# Shaping a nanobody against ClpS

The site considered here on ClpS, the bacterial adapter protein of the ATP-dependent Clp protease, poses a problem of mixed chemistry. Its helices and loops place aromatic and aliphatic side chains beside histidines and charged groups. A binder has to cover the greasy surfaces while offering partners to any polar atoms it shields from water.

Target sequence: MPNHRLSSTDVRPAEVVDSGTDVAPDTDRPWIVLVWNDPINLMSYVTLVLQKLFGYSLEKATELMLDVHNKGRAVVSSGTREHAEFDVYRLHEHGLWATMQREDT

Starting nanobody: QVQLQESGGGLVQSGGSLRLSCAASRNLSGIISMGWYRQAPGNQRELVASINRRGFTLYVDSVKGRFTISRDIAENTVYLQMNSLNPEDTAVYYCKGVENVYFQFIDYWGKGTQVTVSS

Modelled complex:
Amino acid sequence: MPNHRLSSTDVRPAEVVDSGTDVAPDTDRPWIVLVWNDPINLMSYVTLVLQKLFGYSLEKATELMLDVHNKGRAVVSSGTREHAEFDVYRLHEHGLWATMQREDT
Amino acid sequence: QVQLQESGGGLVQSGGSLRLSCAASRNLSGIISMGWYRQAPGNQRELVASINRRGFTLYVDSVKGRFTISRDIAENTVYLQMNSLNPEDTAVYYCKGVENVYFQFIDYWGKGTQVTVSS
């Protein structure tokens, strides 16, 4: 049986939720936070930052770091727009290249 | 260890400009990011702008296009140019630095500088 390659999460530019609403419509598609490959950062450094900021195990943080290293990017968190913004800010403060966008569905 | 000192705050009319400076007590090469935060009365301290050691900048939406963060490595100084100020920008502005020392992440905060925008 031939292996089918799972579709990649190739996310388009983030869609901004309409401003001025009292309730953000985040129930259908969460915001995802991406960390991008940046050669200035050591692999062990990226792993450490992911453990510190997200509480990941060494094994999970290593898996995500390897995705950044080998695939150019990894999804490191997801949630409401506000949570994703906070995560992007924290990653940036720790010298990582991070962005956010709506999840593909 | 690093000491951060803000300057350039004050009173300004709506639509005016200010330039904040944050001087570090030693070179910025050990600092992985520098940023500006602000706190208005009754609110949490919130990020305004940040620049990391790669030179990437990040701004919150409310200041994009009006504020510019920059740094001068030779002078160990980070700047926040604030244009088109409005009364909602009134806050104490804090400089923050993050240092990686042997995989220990240390936060440094300045004492803050008041910015007041009158209508």

Every structure and outcome below comes from computational modelling, and none has been tested in the laboratory. Residues are numbered sequentially along each chain, not by an antibody scheme. Each mutant is built from and compared with the template, the best design so far.

## 1. V98L

The first mutation lengthens Val98 in the binder's CDR3. Its original contacts are unknown, because the starting nanobody cannot be placed reliably on ClpS.

Predicted binding is stronger, and the mutant becomes the template. Leu98 rests against target Glu93 and His94. Its extra reach probably lets it meet the end of this helix and help seat the nanobody.

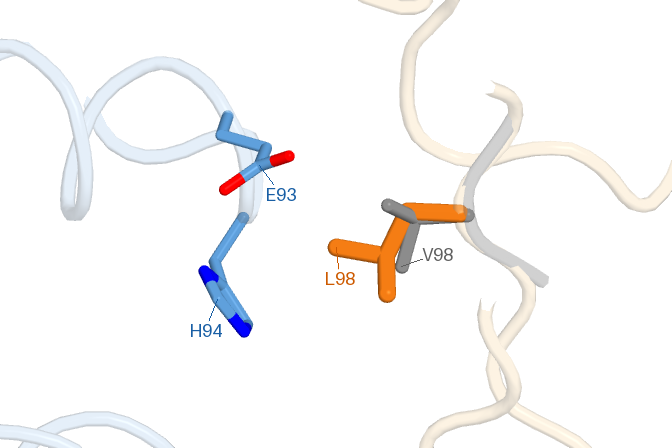
V98L beside target Glu93 and His94, with the old binder laid onto the new pose, the old side chain gray, the new one orange and target residues blue. In every panel, a dashed line is a polar contact in that particular model; the text follows the consensus of the predictions, so the two can differ.

## 2. F103G

Phe103, also in CDR3, lies against target Leu48. Glycine removes its entire side chain.

Predicted binding is essentially unchanged, so the template keeps Phe103. Gly103 only grazes Leu48, which suggests that the ring's contact adds little here.

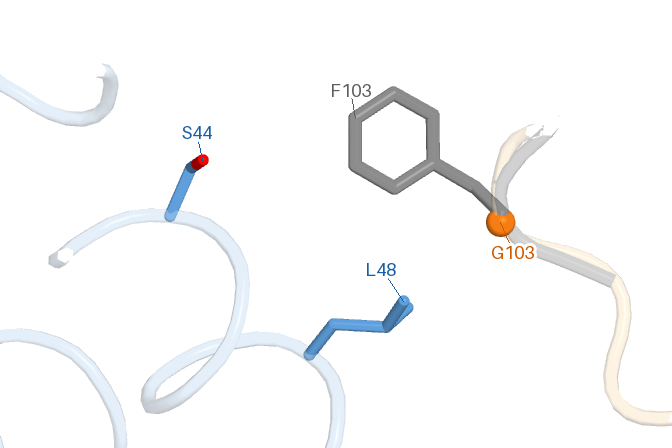
F103G near target Ser44 and Leu48.

## 3. N100F

This mutant puts an aromatic ring in place of Asn100, a polar CDR3 residue touching target Tyr45.

The result is a predicted gain, and N100F is carried forward. Phe100 contacts both Tyr45 and Leu48, while binder Phe103 gives up Leu48. In this template, a ring plausibly suits the hydrophobic patch better than an amide does.

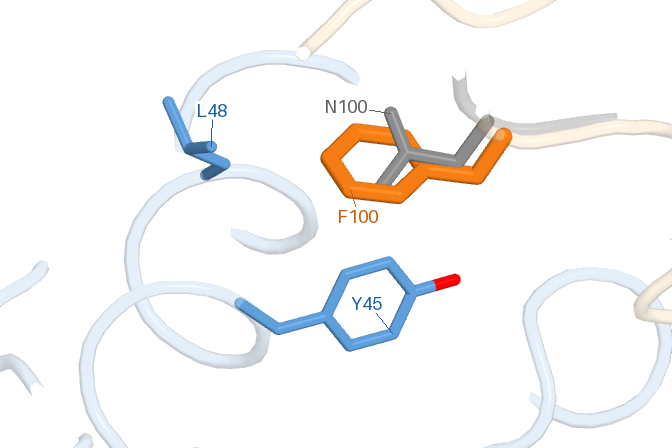
N100F with target Tyr45 and Leu48.

## 4. R54G and Y102G

Two binder residues become glycine. Arg54 in CDR2 forms a salt bridge with target Asp38 and leans on Ile40 and Trp97, whereas Tyr102 in CDR3 has no consistent partner.

Together the mutations are predicted to improve binding, and both enter the template. Gly54 only brushes Ile40, but the nanobody shifts: its Asn52 now hydrogen-bonds to the backbone and side chain of target His92 and meets Gly95. Removing bulk may let CDR2 settle into a fit worth more than the salt bridge, although neither mutation can be credited separately.

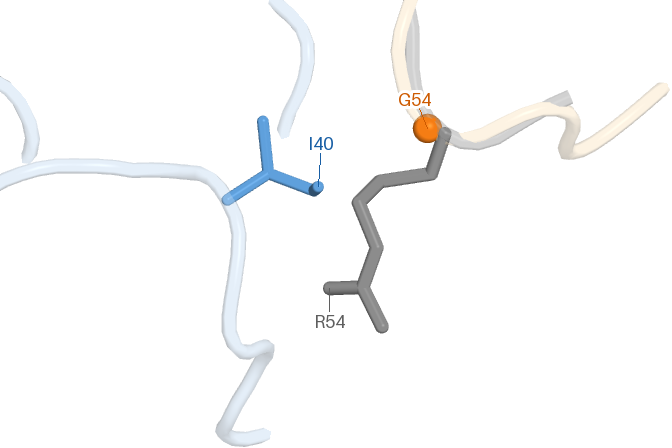
R54G near target Ile40, with the old binder laid onto the new pose.

## 5. F105Y and D107R

In CDR3, Phe105 gains a hydroxyl and Asp107 gives way to a positive residue. Phe105 nestles among target Tyr45, Leu48, Lys52 and His94, while Asp107 makes no lasting contact.

Predicted binding is far weaker, and the template stands. The mutant has no dependable placement from which to read contacts. Burying a hydroxyl could be costly, but the charge reversal may also be responsible.

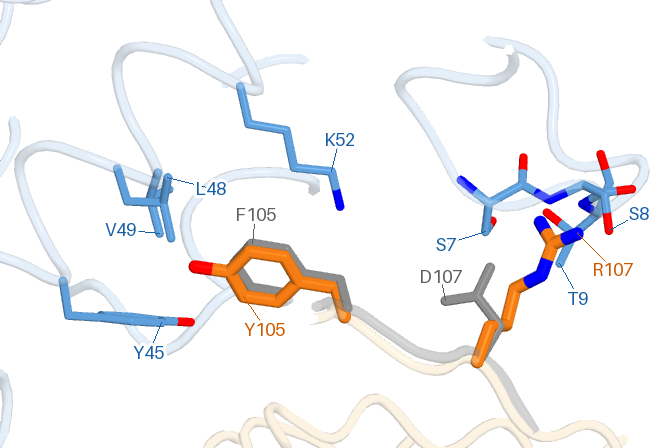
F105Y and D107R laid onto the template's pose, with target residues including Tyr45, Leu48, Val49 and Lys52.

## 6. S50Q and N52I

Both mutations alter CDR2 residues that hydrogen-bond to target His92. Ser50 uses its backbone and hydroxyl, and Asn52 also sits against His92 and Gly95.

The pair brings a predicted loss and is set aside. In a shifted pose, Gln50 bonds to the backbone of target Tyr89 and touches Glu93, while Ile52 merely rests on His92. Binder Asp61 loses its salt bridge to Arg81, though it also escapes the like charge of Glu85. Losing the hydrogen bonds around His92 is a likely cost.

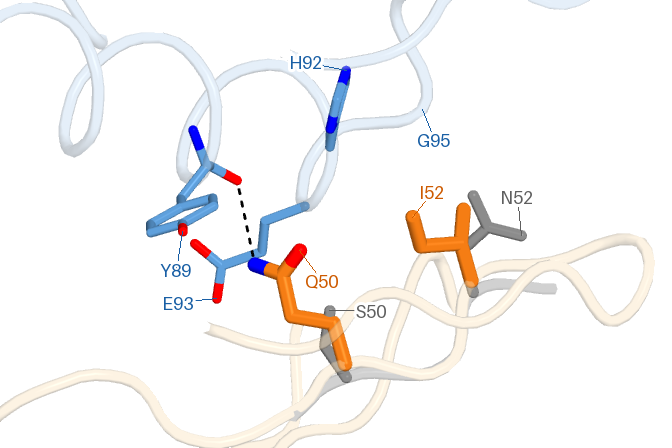
S50Q and N52I with target Tyr89, His92, Glu93 and Gly95, the old binder overlaid on the new pose.

## 7. S33A

Ser33 in CDR1 touches target Glu93 and hydrogen-bonds to its backbone. Alanine removes just the hydroxyl.

This is predicted to impair binding severely, so serine stays. Ala33 still touches Glu93, and binder Lys96 gains packing there, but the hydrogen bond is gone. The added packing apparently cannot make up for leaving a backbone group without its partner.

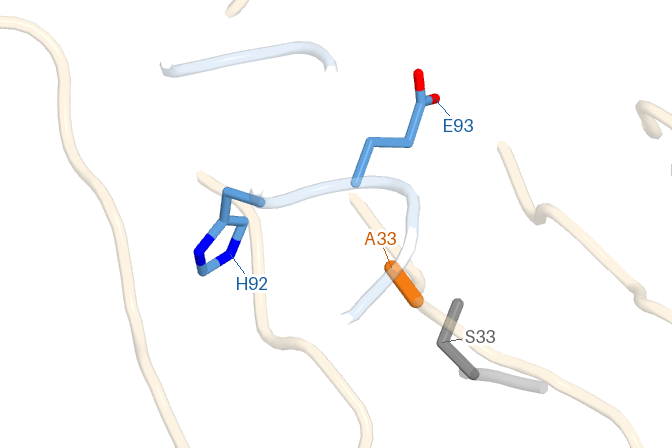
S33A beside target His92 and Glu93.

## 8. K96H and F100Y

This mutant changes Lys96, which forms a salt bridge with target Glu93, and Phe100, which covers target Tyr45 and Leu48. Both belong to CDR3.

A large predicted loss follows, and neither mutation is kept. No reliable complex emerges. Histidine is shorter than lysine and mostly neutral, so it probably cannot sustain the salt bridge, though the tyrosine hydroxyl may contribute too.

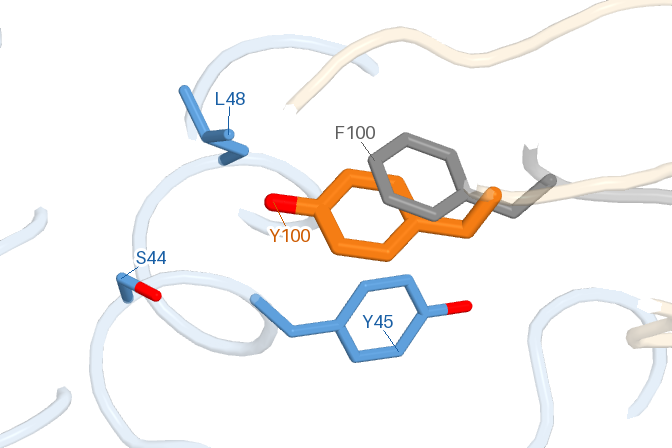
F100Y near target Ser44, Tyr45 and Leu48.

## 9. F56R and T57I

Here adjacent CDR2 residues change. Phe56 lies against target Trp97 and bonds to His92 through its own backbone, while Thr57 only skims His92.

Predicted binding is stronger, and the template takes both mutations. Arg56 keeps the Trp97 contact and forms a salt bridge with target Asp38, although the backbone bond is no longer seen. Ile57 remains marginal, and binder Lys96 gains packing against Glu93. Arginine plausibly suits an aromatic ring next to an acid, since it offers both a flat surface and a positive charge, but its effect is not separated from that of T57I.

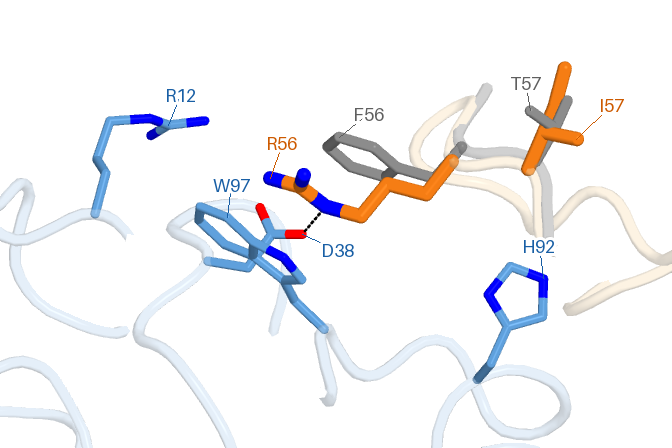
F56R and T57I with target Arg12, Asp38, His92 and Trp97, the old binder overlaid on the new pose.

## 10. I32L and L58I

Two side chains are exchanged for their isomers. Ile32 in CDR1 contacts target His94, and Leu58 in CDR2 contacts Tyr89 and His92.

Predicted binding holds level, leaving the template as it is. Leu32 reaches target Tyr45 as well as His94, and Ile58 keeps the same partners. These positions seem to tolerate altered branching, at least in combination.

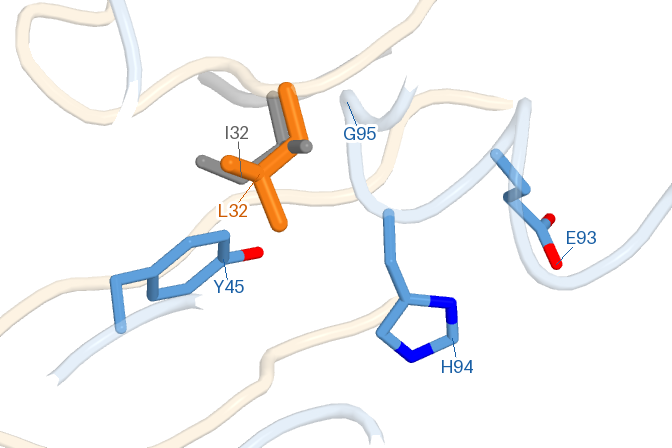
I32L among target Tyr45, Glu93, His94 and Gly95.

## 11. F100G

Glycine now replaces binder Phe100, removing the ring that covers target Tyr45 and Leu48.

There is little predicted change, and Phe100 is retained. Gly100 has no stable contact, but binder Phe103 returns to Leu48. The neighboring ring may compensate, so a residue that helps when introduced need not be indispensable in a later template.

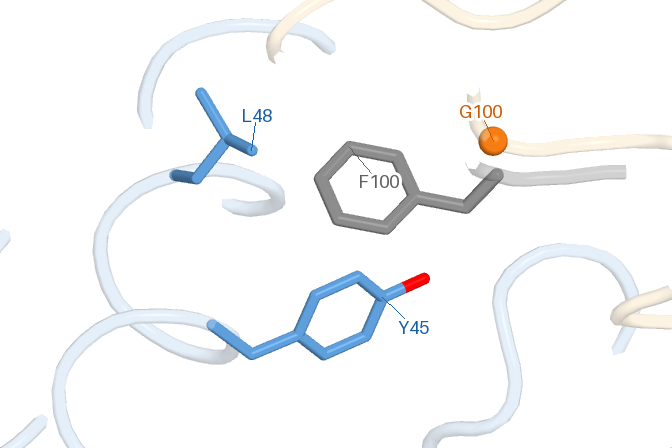
F100G with target Tyr45 and Leu48.

## 12. L98G and F100N

This mutant trims two hydrophobic CDR3 residues: Leu98, against target Glu93 and His94, and Phe100, against Tyr45 and Leu48.

Predicted binding is weaker, so both mutations are dropped. Gly98 loses touch with the target and Asn100 hardly reaches Tyr45. Binder Phe105 trades Tyr45 for Glu93, Val60 and Lys96 lose packing, and Asn52 gains a bond to the backbone of target Leu96. Since the ring at 100 can be removed with little effect, losing Leu98 is the likelier cause, though asparagine may carry its own cost.

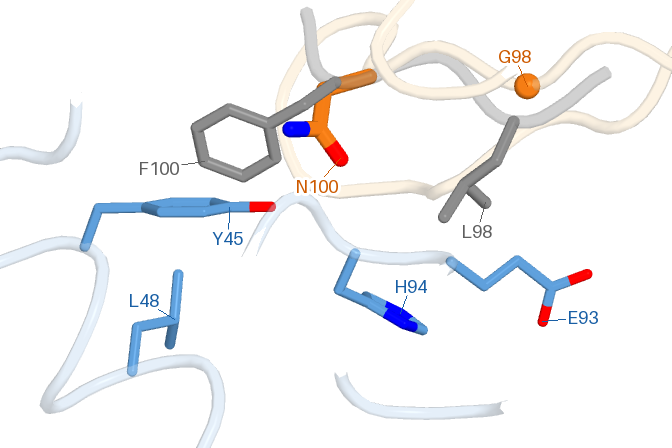
L98G and F100N with target Tyr45, Leu48, Glu93 and His94.

## 13. N52T

Asn52 in CDR2 bonds to the backbone of target His92 and fits against His92 and Gly95. Threonine is also polar, but shorter and branched nearer the backbone.

The predicted loss is large, and asparagine remains. The pose moves, leaving Thr52 without a steady partner. Binder Ser50 loses its backbone bond to His92, Arg53 its bond to Asn41, and Lys96 its packing on Glu93. The amide's reach and geometry appear to matter more than polarity alone.

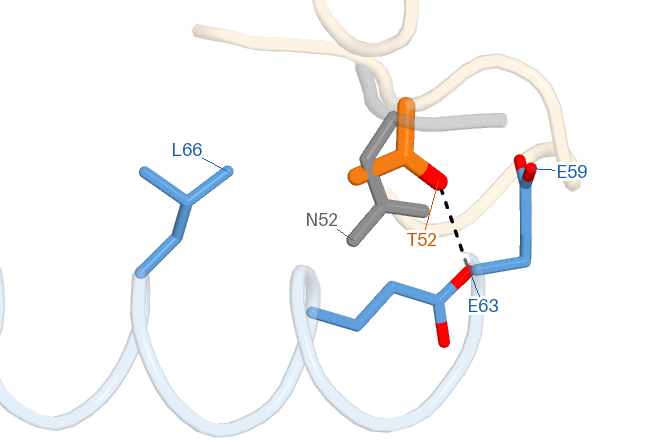
N52T with target Glu59, Glu63 and Leu66, the old binder overlaid on the new pose.

## 14. L58R

A charged side chain replaces Leu58, which sits in CDR2 against target Tyr89 and His92.

The mutation is predicted to impair binding greatly and is not adopted. Arg58 keeps only His92 as the nanobody shifts. Binder Ser50 loses its hydrogen bonds to His92 and Asn52 its packing there, while Phe105 picks up target Val49. Position 58 probably needs a compact hydrophobic residue, which would also explain the tolerance of isoleucine.

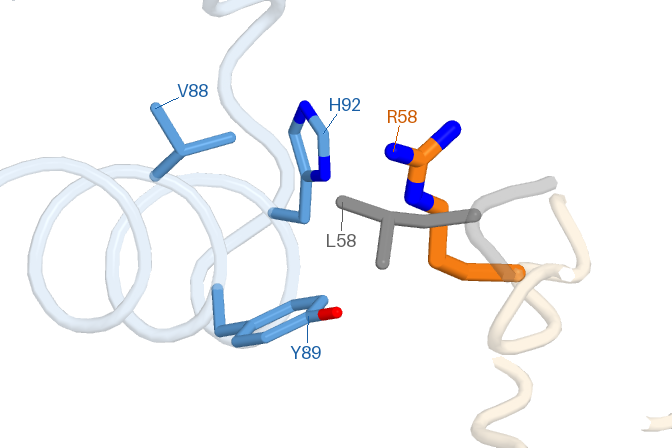
L58R beside target Val88, Tyr89 and His92.

## 15. S50D and G54R

These mutations add charges to CDR2, at Ser50, a hydrogen-bond partner of target His92, and at Gly54, which lightly touches Ile40.

Predicted binding is much weaker, and the template is unchanged. The mutant cannot be positioned with confidence, so contacts offer no explanation. Aspartate may disturb the fit around His92, and arginine restores bulk removed earlier.

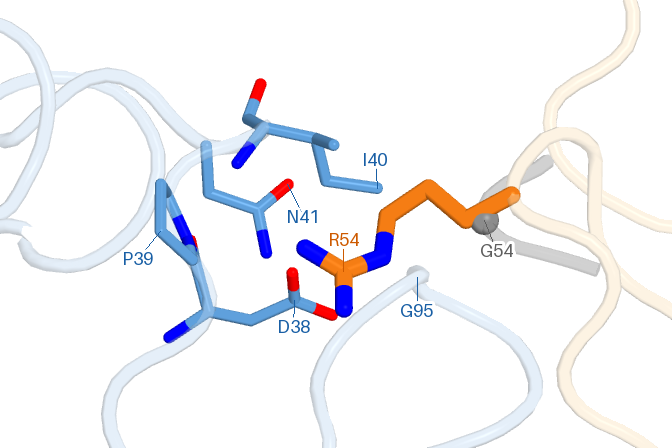
G54R laid onto the template's pose near target Asp38, Pro39, Ile40, Asn41 and Gly95.

## 16. S33R and L98F

Larger residues replace binder Ser33, which bonds to the backbone of target Glu93, and Leu98, which contacts Glu93 and His94.

The outcome is a steep predicted loss, with no trustworthy pose, and the mutant is discarded. As with alanine, losing the serine hydroxyl could be to blame, and either bulky replacement might crowd the helix end.

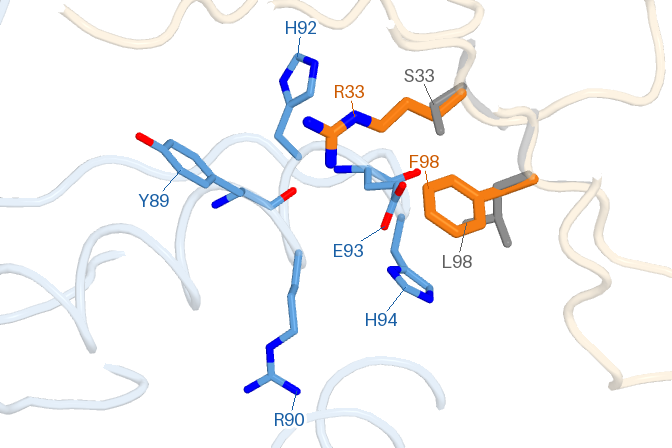
S33R and L98F laid onto the template's pose near target Tyr89, Arg90, His92, Glu93 and His94.

## What ClpS wants from a binder

The best design carries R54G, F56R, T57I, V98L, N100F and Y102G. Its predicted binding is far stronger than that of the starting nanobody, and its interface is modelled with confidence.

Final sequence: QVQLQESGGGLVQSGGSLRLSCAASRNLSGIISMGWYRQAPGNQRELVASINRGGRILYVDSVKGRFTISRDIAENTVYLQMNSLNPEDTAVYYCKGLEFVGFQFIDYWGKGTQVTVSS

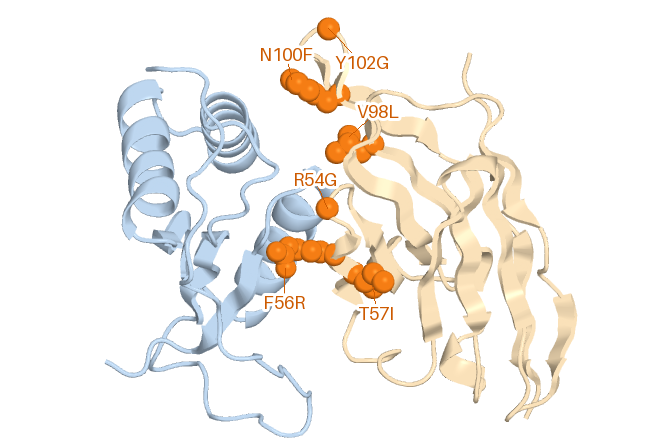
The final complex, with ClpS pale blue, the nanobody pale orange and side chains that differ from the start as orange spheres.

The predictions favor precise polar partners for target His92 and Glu93: serine at binder positions 33 and 50, asparagine at 52 and lysine at 96, joined by a hydrogen bond from framework Tyr37. Around this center they favor hydrophobic cover, with binder Leu47, Leu58 and Val60 on Tyr89, and Ile32, Leu98 and Phe105 on His94. Target Leu48 seems more forgiving, accepting a ring from binder position 100 or 103. At the edge, the favored design combines glycine at 54 with an arginine at 56 that meets target Asp38 and Trp97.

The predictions argue most directly against removing the hydroxyl at binder position 33, replacing the amide at 52 or putting arginine at 58. Larger or charged residues at 50, glycine or phenylalanine at 98, histidine at 96 and tyrosine at 105 also look unfavorable, though that evidence comes only from paired mutations.